# A minibinder against TusA

The target is TusA, a sulfur-carrier protein, from Paracoccaceae.

Target sequence: MTPDPTPTDPDATPHRYDARGLICPLPVLRARKLLAAMAPGEVLEIISDDPVARIDLPHFCAEAGHDHLGLTDADGAQTHRIRRG

Starting design, 93 residues: DSFVARSFRSQHRDLVRAIRTGDRAGAEYLLDRKYRAVVQLIAEAPESERHGRRLVSITEKIASGSGDVNVLLAELREAQRPFIAVVERWLNQ

Predicted starting complex, target first:
Amino acid sequence: MTPDPTPTDPDATPHRYDARGLICPLPVLRARKLLAAMAPGEVLEIISDDPVARIDLPHFCAEAGHDHLGLTDADGAQTHRIRRG
Amino acid sequence: DSFVARSFRSQHRDLVRAIRTGDRAGAEYLLDRKYRAVVQLIAEAPESERHGRRLVSITEKIASGSGDVNVLLAELREAQRPFIAVVERWLNQ
């Protein structure tokens, strides 16, 4: 088992943001602003129904130094999980 | 260049392709999408409204078939630059 140098606080609620209805680039810009206000290691869950966000959010994370942990599809939307780098 | 700038460049490339290949439904979809994205960005960054209104106007002309589409596409590409710059300034505040 490898120690995590910046573990997520187990008592902290993950940040959630509903970006349904927003058209790229706006979900990415919202994620950027929210992540900038978070501490490293904290997780953002952002919901989008724009198909372009499926490509754009992982690309943004890679360029900005955040970890895109994955996404889940449900009810015509995608919930992305992003750890602040 | 910024993520916003690359996003607008990619969207423009797709629109030009749809128009040039005669993909009428694709072009209509991309124009409507651009209209909605610009309106949403104006609401987020109100200082962008003046430049954003210009983008909407050009987009509407292309959608209506008004004028020379190649001239309008070039106009749209150039009009995006000051709009993007204002949005980028807002993001960095």
């Amino acid at each position: 088992m490898t120690p995590d140098p910046t573990p997520t606080d187990p008592d902290a609620t993950p940040h959630r943001y509903d970006a349904r209805g927003l058209i790229c680039p706006l979900p990415v810009l919202r994620a950027r602003k929210l992540l900038a206000a978070m501490a490293p290691g904290e997780v953002l869950e952002i919901i989008s129904d724009d198909p372009v966000a499926r490509i754009d959010l992982p690309h943004f994370c890679a360029e900005a130094g955040h970890d895109h942990l994955g996404l889940t599809d449900a009810d015509g939307a995608q919930t992305h999980r992003i750890r602040r780098g | 260049d910024s993520f916003v700038a690359r996003s607008f460049r990619s969207q423009h490339r797709d629109l030009v392709r749809a128009i040039r290949t005669g993909d009428r439904a694709g072009a209509e979809y991309l124009l409507d999408r651009k209209y909605r994205a610009v309106v949403q960005l104006i609401a987020e960054a109100p200082e962008s409204e003046r430049h954003g209104r210009r983008l909407v106007s050009i987009t509407e002309k292309i959608a209506s078939g008004s004028g020379d589409v190649n001239v309008l596409l070039a106009e749209l590409r150039e009009a995006q630059r000051p709009f993007i710059a204002v949005v980028e300034r807002w993001l960095n505040q």

All structures and binding outcomes here are predictions from modelled complexes, not measurements.

The binder meets the target with three helices. On helix 1, Phe3, Val4 and Phe8 cover a patch formed by the target's Pro25, Val28 and Leu29, while Arg6 pairs with its Glu63. Helix 2 lies along the target's Gly21–Ile23 loop, with salt bridges from binder Arg33 to target Asp50 and from binder Glu44 to target Arg30. On helix 4, Leu91 and Asn92 reach the target's Leu29 and Arg32.

Each variant is compared with the working design, the best one so far. Replaced residues always belong to the binder, and their partners to the target.

## Tyrosine in place of Phe3, leucine in place of Arg33, tryptophan in place of Arg36

Phe3 rests against Pro25, Val28 and Asp56. Both arginines lean on Ile23, and Arg33 also touches Val52 and pairs with Asp50. Predicted binding deteriorates sharply after these replacements. Tyr3 adds a hydrogen bond to Asp56, but Leu33 and Trp36 only graze Ile23. Losing the Asp50 salt bridge plausibly outweighs that gain and new contacts elsewhere.

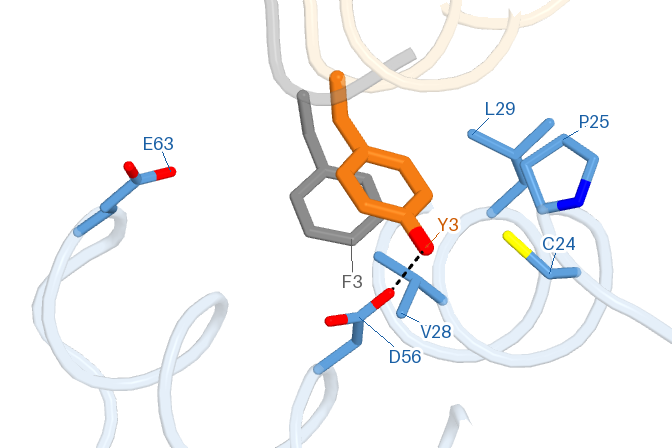
Tyrosine in place of Phe3 near target Pro25, Val28 and Asp56, with the old side chain gray, the new one orange and target residues blue. Only one of the repeated predictions is pictured each time, with dashes for its possible hydrogen bonds; the text counts only contacts that most of the models share.

## Tyrosine in place of Phe3, valine in place of Gln40

Phe3 has the same partners, while Gln40 touches Leu22 and hydrogen-bonds to the backbone of Gly21 and Ile23. The predicted effect on binding is strongly negative. No reliable binding pose emerges. Valine's side chain cannot form hydrogen bonds, which may unseat the loop, although tyrosine could share the blame.

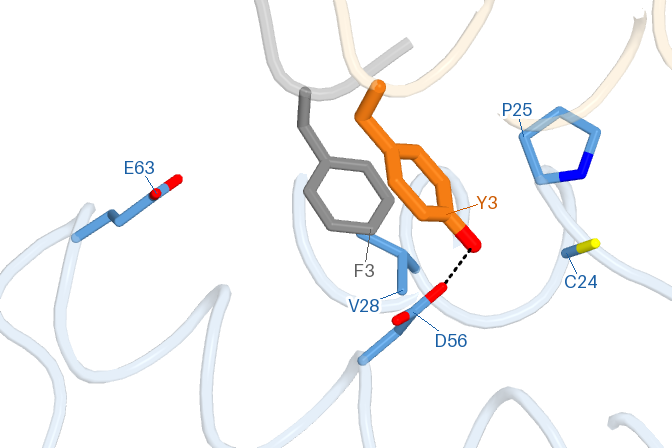
Tyrosine in place of Phe3, near target Pro25, Val28 and Asp56.

## Serine in place of Asp1, isoleucine in place of Phe3

Asp1 has no lasting partner, and Phe3 lies over Pro25, Val28 and Asp56. Here the pair raises predicted binding, and this variant becomes the working design. Ser1 brushes Arg32, and Ile3 settles against Val28, Leu29, Arg32 and Phe60. Binder Val4 gains Pro25, and Arg6 gains His59. A branched hydrocarbon seems to suit this largely nonpolar patch, but either replacement could contribute.

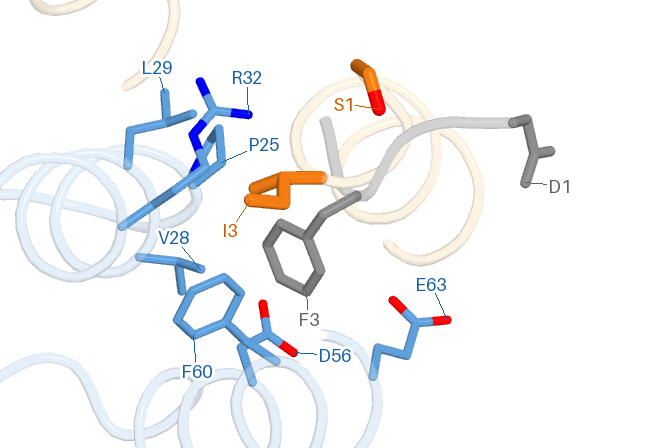
Isoleucine in place of Phe3 and serine in place of Asp1, near target Val28, Leu29, Arg32 and Phe60.

## Isoleucine in place of Arg33, tyrosine in place of Phe83

Arg33 pairs with Asp50 and touches Ile23 and Val52, whereas Phe83, on helix 4, makes no consistent contact. These replacements likely make a much looser binder than the working design. The model cannot place it with confidence. Removing the charge opposite Asp50 is again a suspect, though Tyr83 might disturb the binder's own fold.

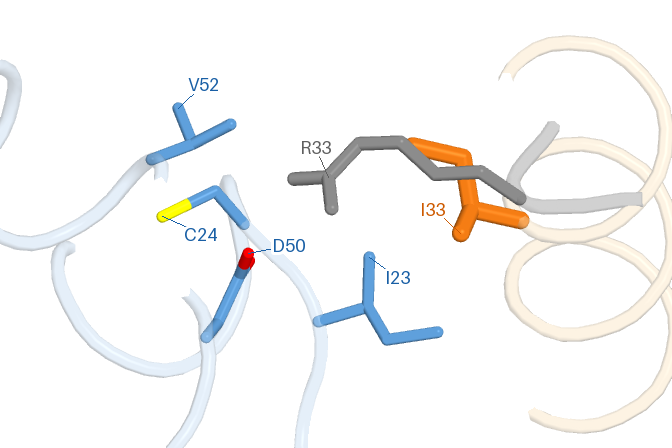
Isoleucine in place of Arg33, laid onto the earlier design's pose near target Ile23, Asp50 and Val52.

## Phenylalanine in place of Ile3, glutamate in place of Ala25, alanine in place of Val86

Ile3 contacts Val28, Leu29, Arg32 and Phe60, while binder Ala25 and Val86 have no steady partners. Swapped into the working design, these changes leave predicted binding about the same and are not kept. Phe3 returns to Pro25, Val28 and Asp56, Val4 loses Pro25, and the other two positions stay uninvolved. Phenylalanine thus appears workable, which cautions against crediting the earlier gain to isoleucine alone.

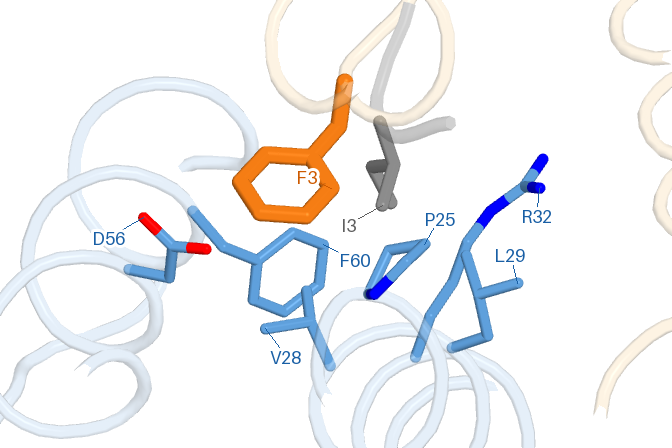
Phenylalanine in place of Ile3, near target Pro25, Val28, Asp56 and Phe60.

## Isoleucine in place of Phe8, glutamate in place of Arg36, phenylalanine in place of Leu41

Phe8 skims Pro25, Leu41 presses against it, and Arg36 leans on Ile23. Modelled binding deteriorates greatly after these replacements. Ile8 makes no stable contact, Glu36 keeps Ile23, and Phe41 spreads over Pro25, Leu26 and Leu29. Meanwhile, Ile3 loses Arg32 and Val4 loses Pro25. The larger ring may displace helix 1, and the charge reversal at 36 may also cost something.

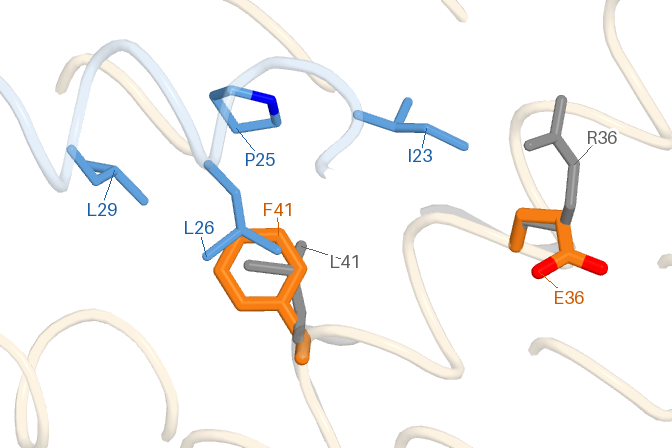
Phenylalanine in place of Leu41 and glutamate in place of Arg36, near target Ile23, Pro25, Leu26 and Leu29.

## Tyrosine in place of Arg6, tyrosine in place of Ala37, glutamine in place of Asn92

Arg6 lies against His59 and hydrogen-bonds to it, Ala37 touches Ile23, and Asn92 hydrogen-bonds to Arg32. The computed effect on binding is negative. Tyr6 rests on Asp56 and His59, and Tyr37 on Ile23, but both hydrogen bonds disappear, and Ile3 loses Leu29 and Arg32. Aromatic bulk apparently does not repay those losses.

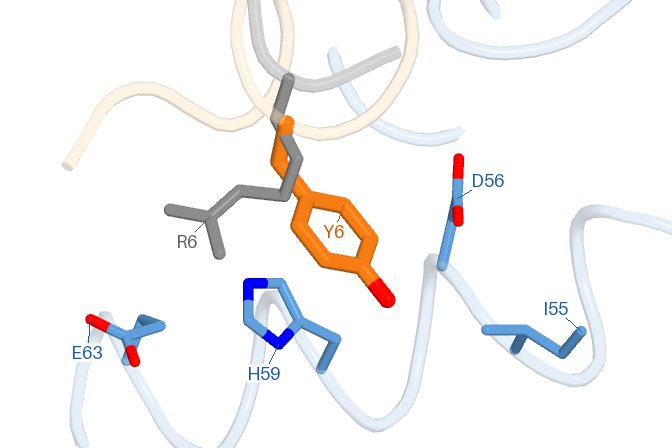
Tyrosine in place of Arg6, near target Asp56, His59 and Glu63.

## Isoleucine in place of Lys34, glutamate in place of Asn70, alanine in place of Trp90

Lys34 on helix 2 and Asn70 and Trp90 on helix 4 have no steady contact with the target. Here the replacements raise predicted binding, and all three enter the working design. The new residues do not engage the target either, and Ala37 loosens its contact with Ile23. The contacts do not explain the gain, which might arise within the binder's own structure.

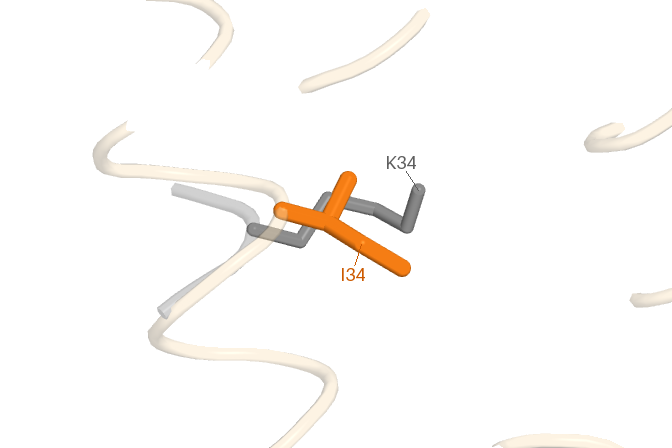
Isoleucine in place of Lys34, with no target residue close enough to be drawn.

## Tyrosine in place of Ile3, glutamine in place of Asn92

Ile3 sits among Val28, Leu29, Arg32 and Phe60, and Asn92 bonds to Arg32. This pair is predicted to make a far looser binder. Tyr3 keeps Val28 and Phe60 and hydrogen-bonds to Glu63, but neither position now holds Arg32, and Leu41 loses Pro25. Glutamine keeps asparagine's amide, so its extra length may be what spoils that bond.

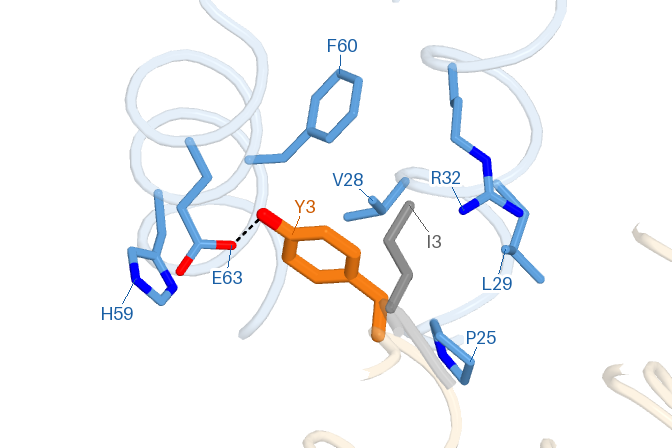
Tyrosine in place of Ile3, near target Val28, Phe60 and Glu63.

## Glutamine in place of Arg6, glutamine in place of Ser7

In the working design, Arg6 now forms a salt bridge with Asp56 as well as bonding to His59. Ser7 touches Pro25. Once swapped in, the glutamines impair modelled binding. Gln7 reaches Cys24 and Pro25, but Gln6 only brushes His59 and Glu63. A neutral amide cannot form the salt bridge, which probably accounts for some of the loss.

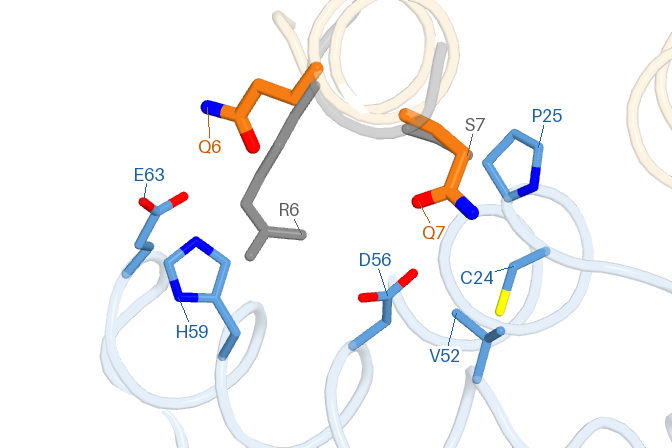
Glutamines in place of Arg6 and Ser7, near target Cys24, Pro25, Asp56 and His59.

## Leucine in place of Ile3, glutamate in place of Asn92

Ile3 and Asn92 both meet Arg32, and Ile3 also covers Val28, Leu29 and Phe60. Predicted binding deteriorates steeply after these replacements. Leu3 keeps all four partners, yet Leu41 loses Pro25, and Glu92 finds no stable contact despite a charge complementary to Arg32. Geometry may matter more than charge at 92.

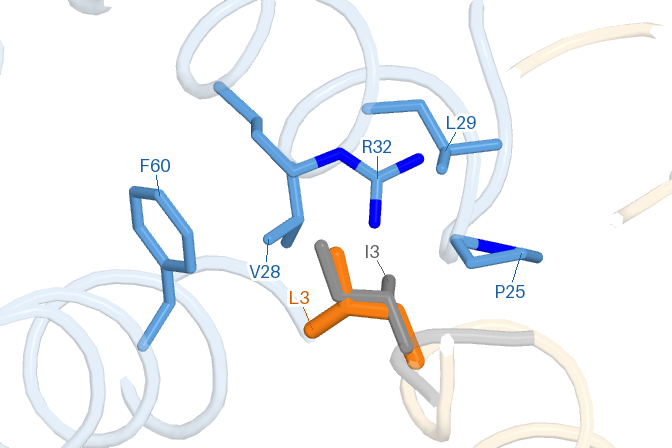
Leucine in place of Ile3, near target Val28, Leu29, Arg32 and Phe60.

## Histidine in place of Arg6, asparagine in place of Leu41

Arg6 engages Asp56 and His59, while Leu41 covers Pro25 and Leu26. The expected effect on binding is heavily negative. His6 retains only packing against His59, and Asn41 hardly reaches either partner. Binder Ser7, Phe8 and Gln40 gain contacts, but these seem too little to offset a lost salt bridge and a polar group facing a hydrophobic surface.

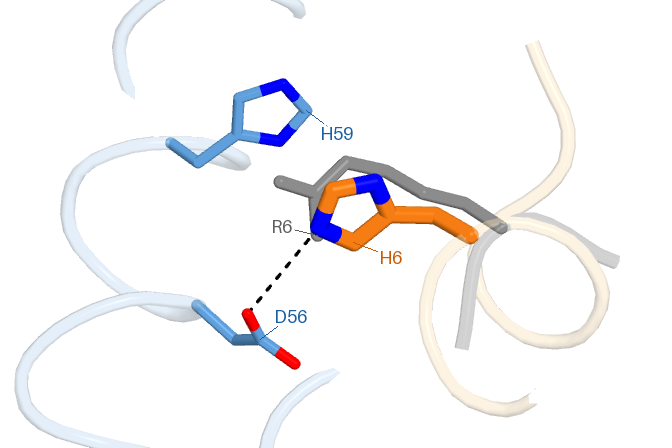
Histidine in place of Arg6, near target Asp56 and His59.

## Leucine in place of Ile3, glutamine in place of Arg6

On helix 1, Ile3 fills the patch around Val28, and Arg6 holds Asp56 and His59. Here the replacements lower predicted binding substantially. Gln6 has no lasting partner. Leu3 again keeps isoleucine's contacts while Leu41 loses Pro25. The drop exceeds that of the earlier Gln6 variant, hinting that leucine's different branching carries a cost of its own.

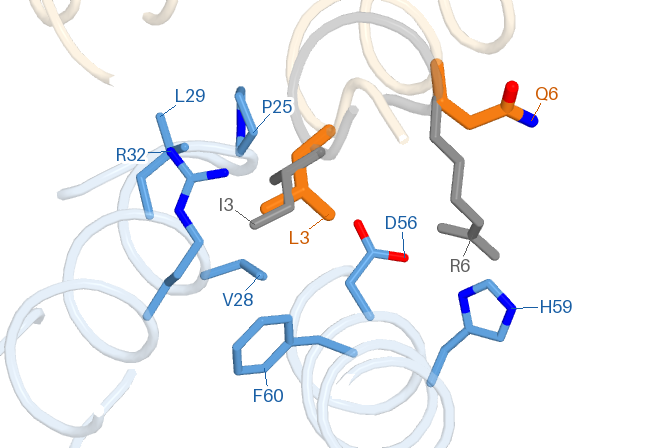
Leucine in place of Ile3 and glutamine in place of Arg6, near target Val28, Asp56, His59 and Phe60.

## Tryptophan in place of Arg33, isoleucine in place of Ala37, lysine in place of Glu44

Arg33 pairs with Asp50 beside Val52, and Ala37 skims Ile23, Cys24 and Leu26. Glu44 touches Leu26 and pairs with Arg30. These replacements likely make a much looser binder. No dependable pose is found. Neither salt bridge of helix 2 can form, and Lys44 would face a like charge, so electrostatics is a reasonable explanation.

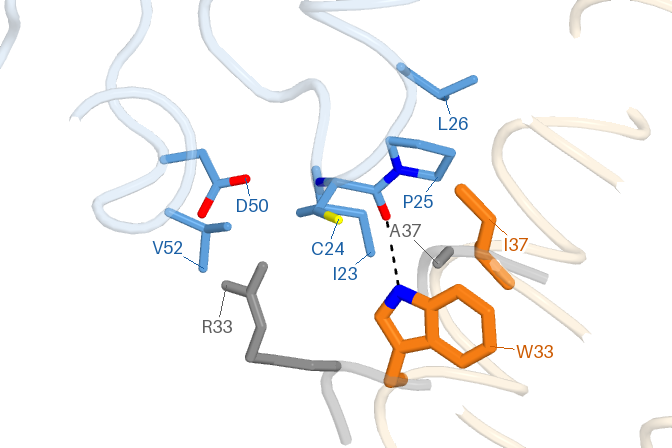
Tryptophan in place of Arg33 and isoleucine in place of Ala37, near target Ile23, Asp50 and Val52.

## Tyrosine in place of Ile3, alanine in place of Gln11, valine in place of Gln40

Ile3 occupies its usual patch, and Gln11 grazes Cys24. Gln40 bonds to the Gly21 and Ile23 backbone and touches Leu22 and Leu26. Swapped into the working design, the changes severely impair predicted binding. As when Tyr3 and Val40 last appeared together, the pose is uncertain. Other Tyr3 variants keep a pose, which points toward the loss of glutamine's hydrogen bonds.

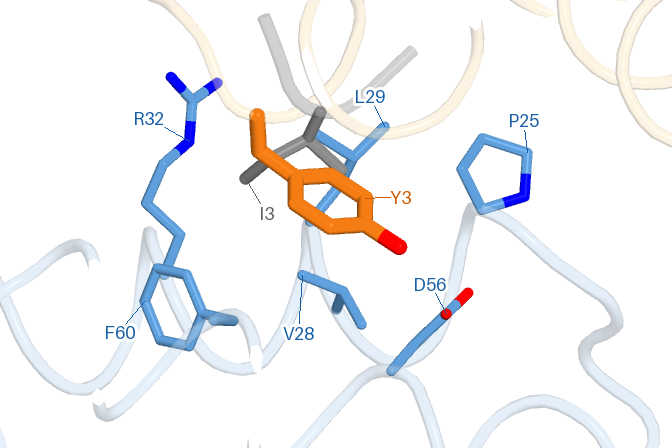
Tyrosine in place of Ile3, near target Val28, Leu29, Arg32 and Phe60.

## Alanine in place of Ile3, glutamine in place of Arg6, glycine in place of Ala37

Ile3 spans the patch from Val28 to Phe60, Arg6 holds Asp56 and His59, and Ala37 lightly touches Ile23, Cys24 and Leu26. Computed binding deteriorates markedly after these replacements. Ala3 reaches only Val28, Gln6 keeps just a hydrogen bond to His59, Gly37 skims Ile23, and Leu41 loses Pro25. The smaller side chains probably underfill the interface, and glycine may weaken the helix.

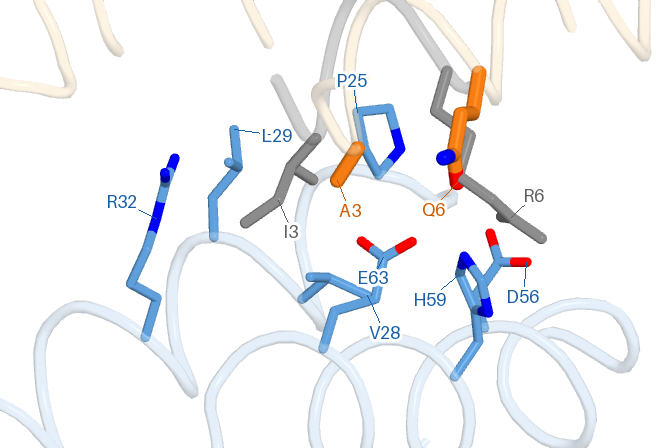
Alanine in place of Ile3 and glutamine in place of Arg6, near target Val28, Asp56 and His59.

## Serine in place of Arg36, isoleucine in place of Leu41

Arg36 rests on Ile23, and Leu41 on Pro25 and Leu26. The predicted effect on binding is negative. Ile41 keeps both partners, while Ser36 scarcely reaches Ile23. Serine may be too short to cover that residue, though isoleucine's altered shape could also contribute.

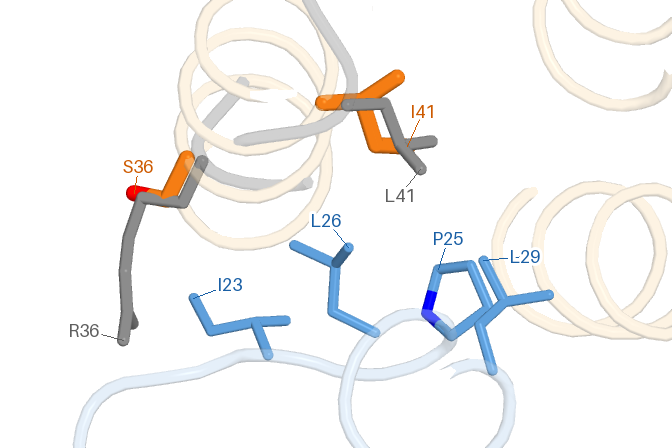
Isoleucine in place of Leu41 and serine in place of Arg36, near target Ile23, Pro25 and Leu26.

## The resulting design

The best design overall carries Ser1, Ile3, Ile34, Glu70 and Ala90. It is predicted to bind far better than the starting design, and its interface is modelled with confidence.

Final sequence: SSIVARSFRSQHRDLVRAIRTGDRAGAEYLLDRIYRAVVQLIAEAPESERHGRRLVSITEKIASGSGDVEVLLAELREAQRPFIAVVERALNQ

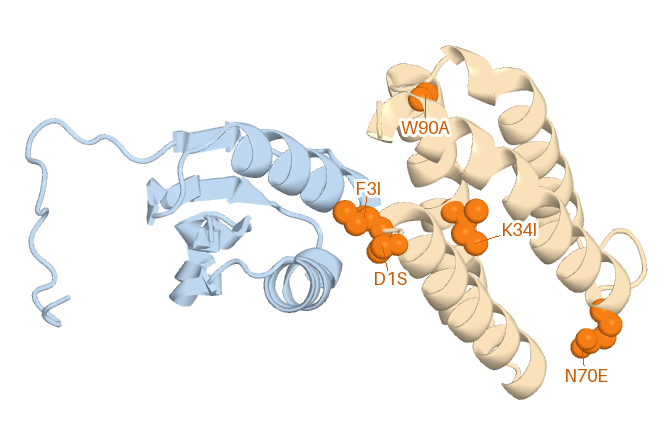
The final complex, with the target pale blue, the binder pale orange and side chains that differ from the start as orange spheres.

## What this target wants

Every variant changes several residues, so individual preferences remain inferences. The predictions favor hydrophobic cover for the target's Pro25, Leu26, Val28, Leu29 and Phe60, supplied by binder Ile3, Val4 and Leu41. Phenylalanine appears tolerable at 3, whereas variants with tyrosine, leucine or alanine there fare poorly, as do those replacing Leu41.

Around this patch, the predictions favor well-placed polar groups. Binder Arg6 meets target Asp56 and His59, binder Arg33 meets target Asp50, and binder Glu44 meets target Arg30. The binder's Gln40 amide holds the loop backbone, its long Arg36 covers target Ile23, and its short Asn92 amide bonds to target Arg32.

The models argue against removing or reversing those charges, putting valine at 40, or lengthening the side chain at 92, even when the variant gains contacts elsewhere.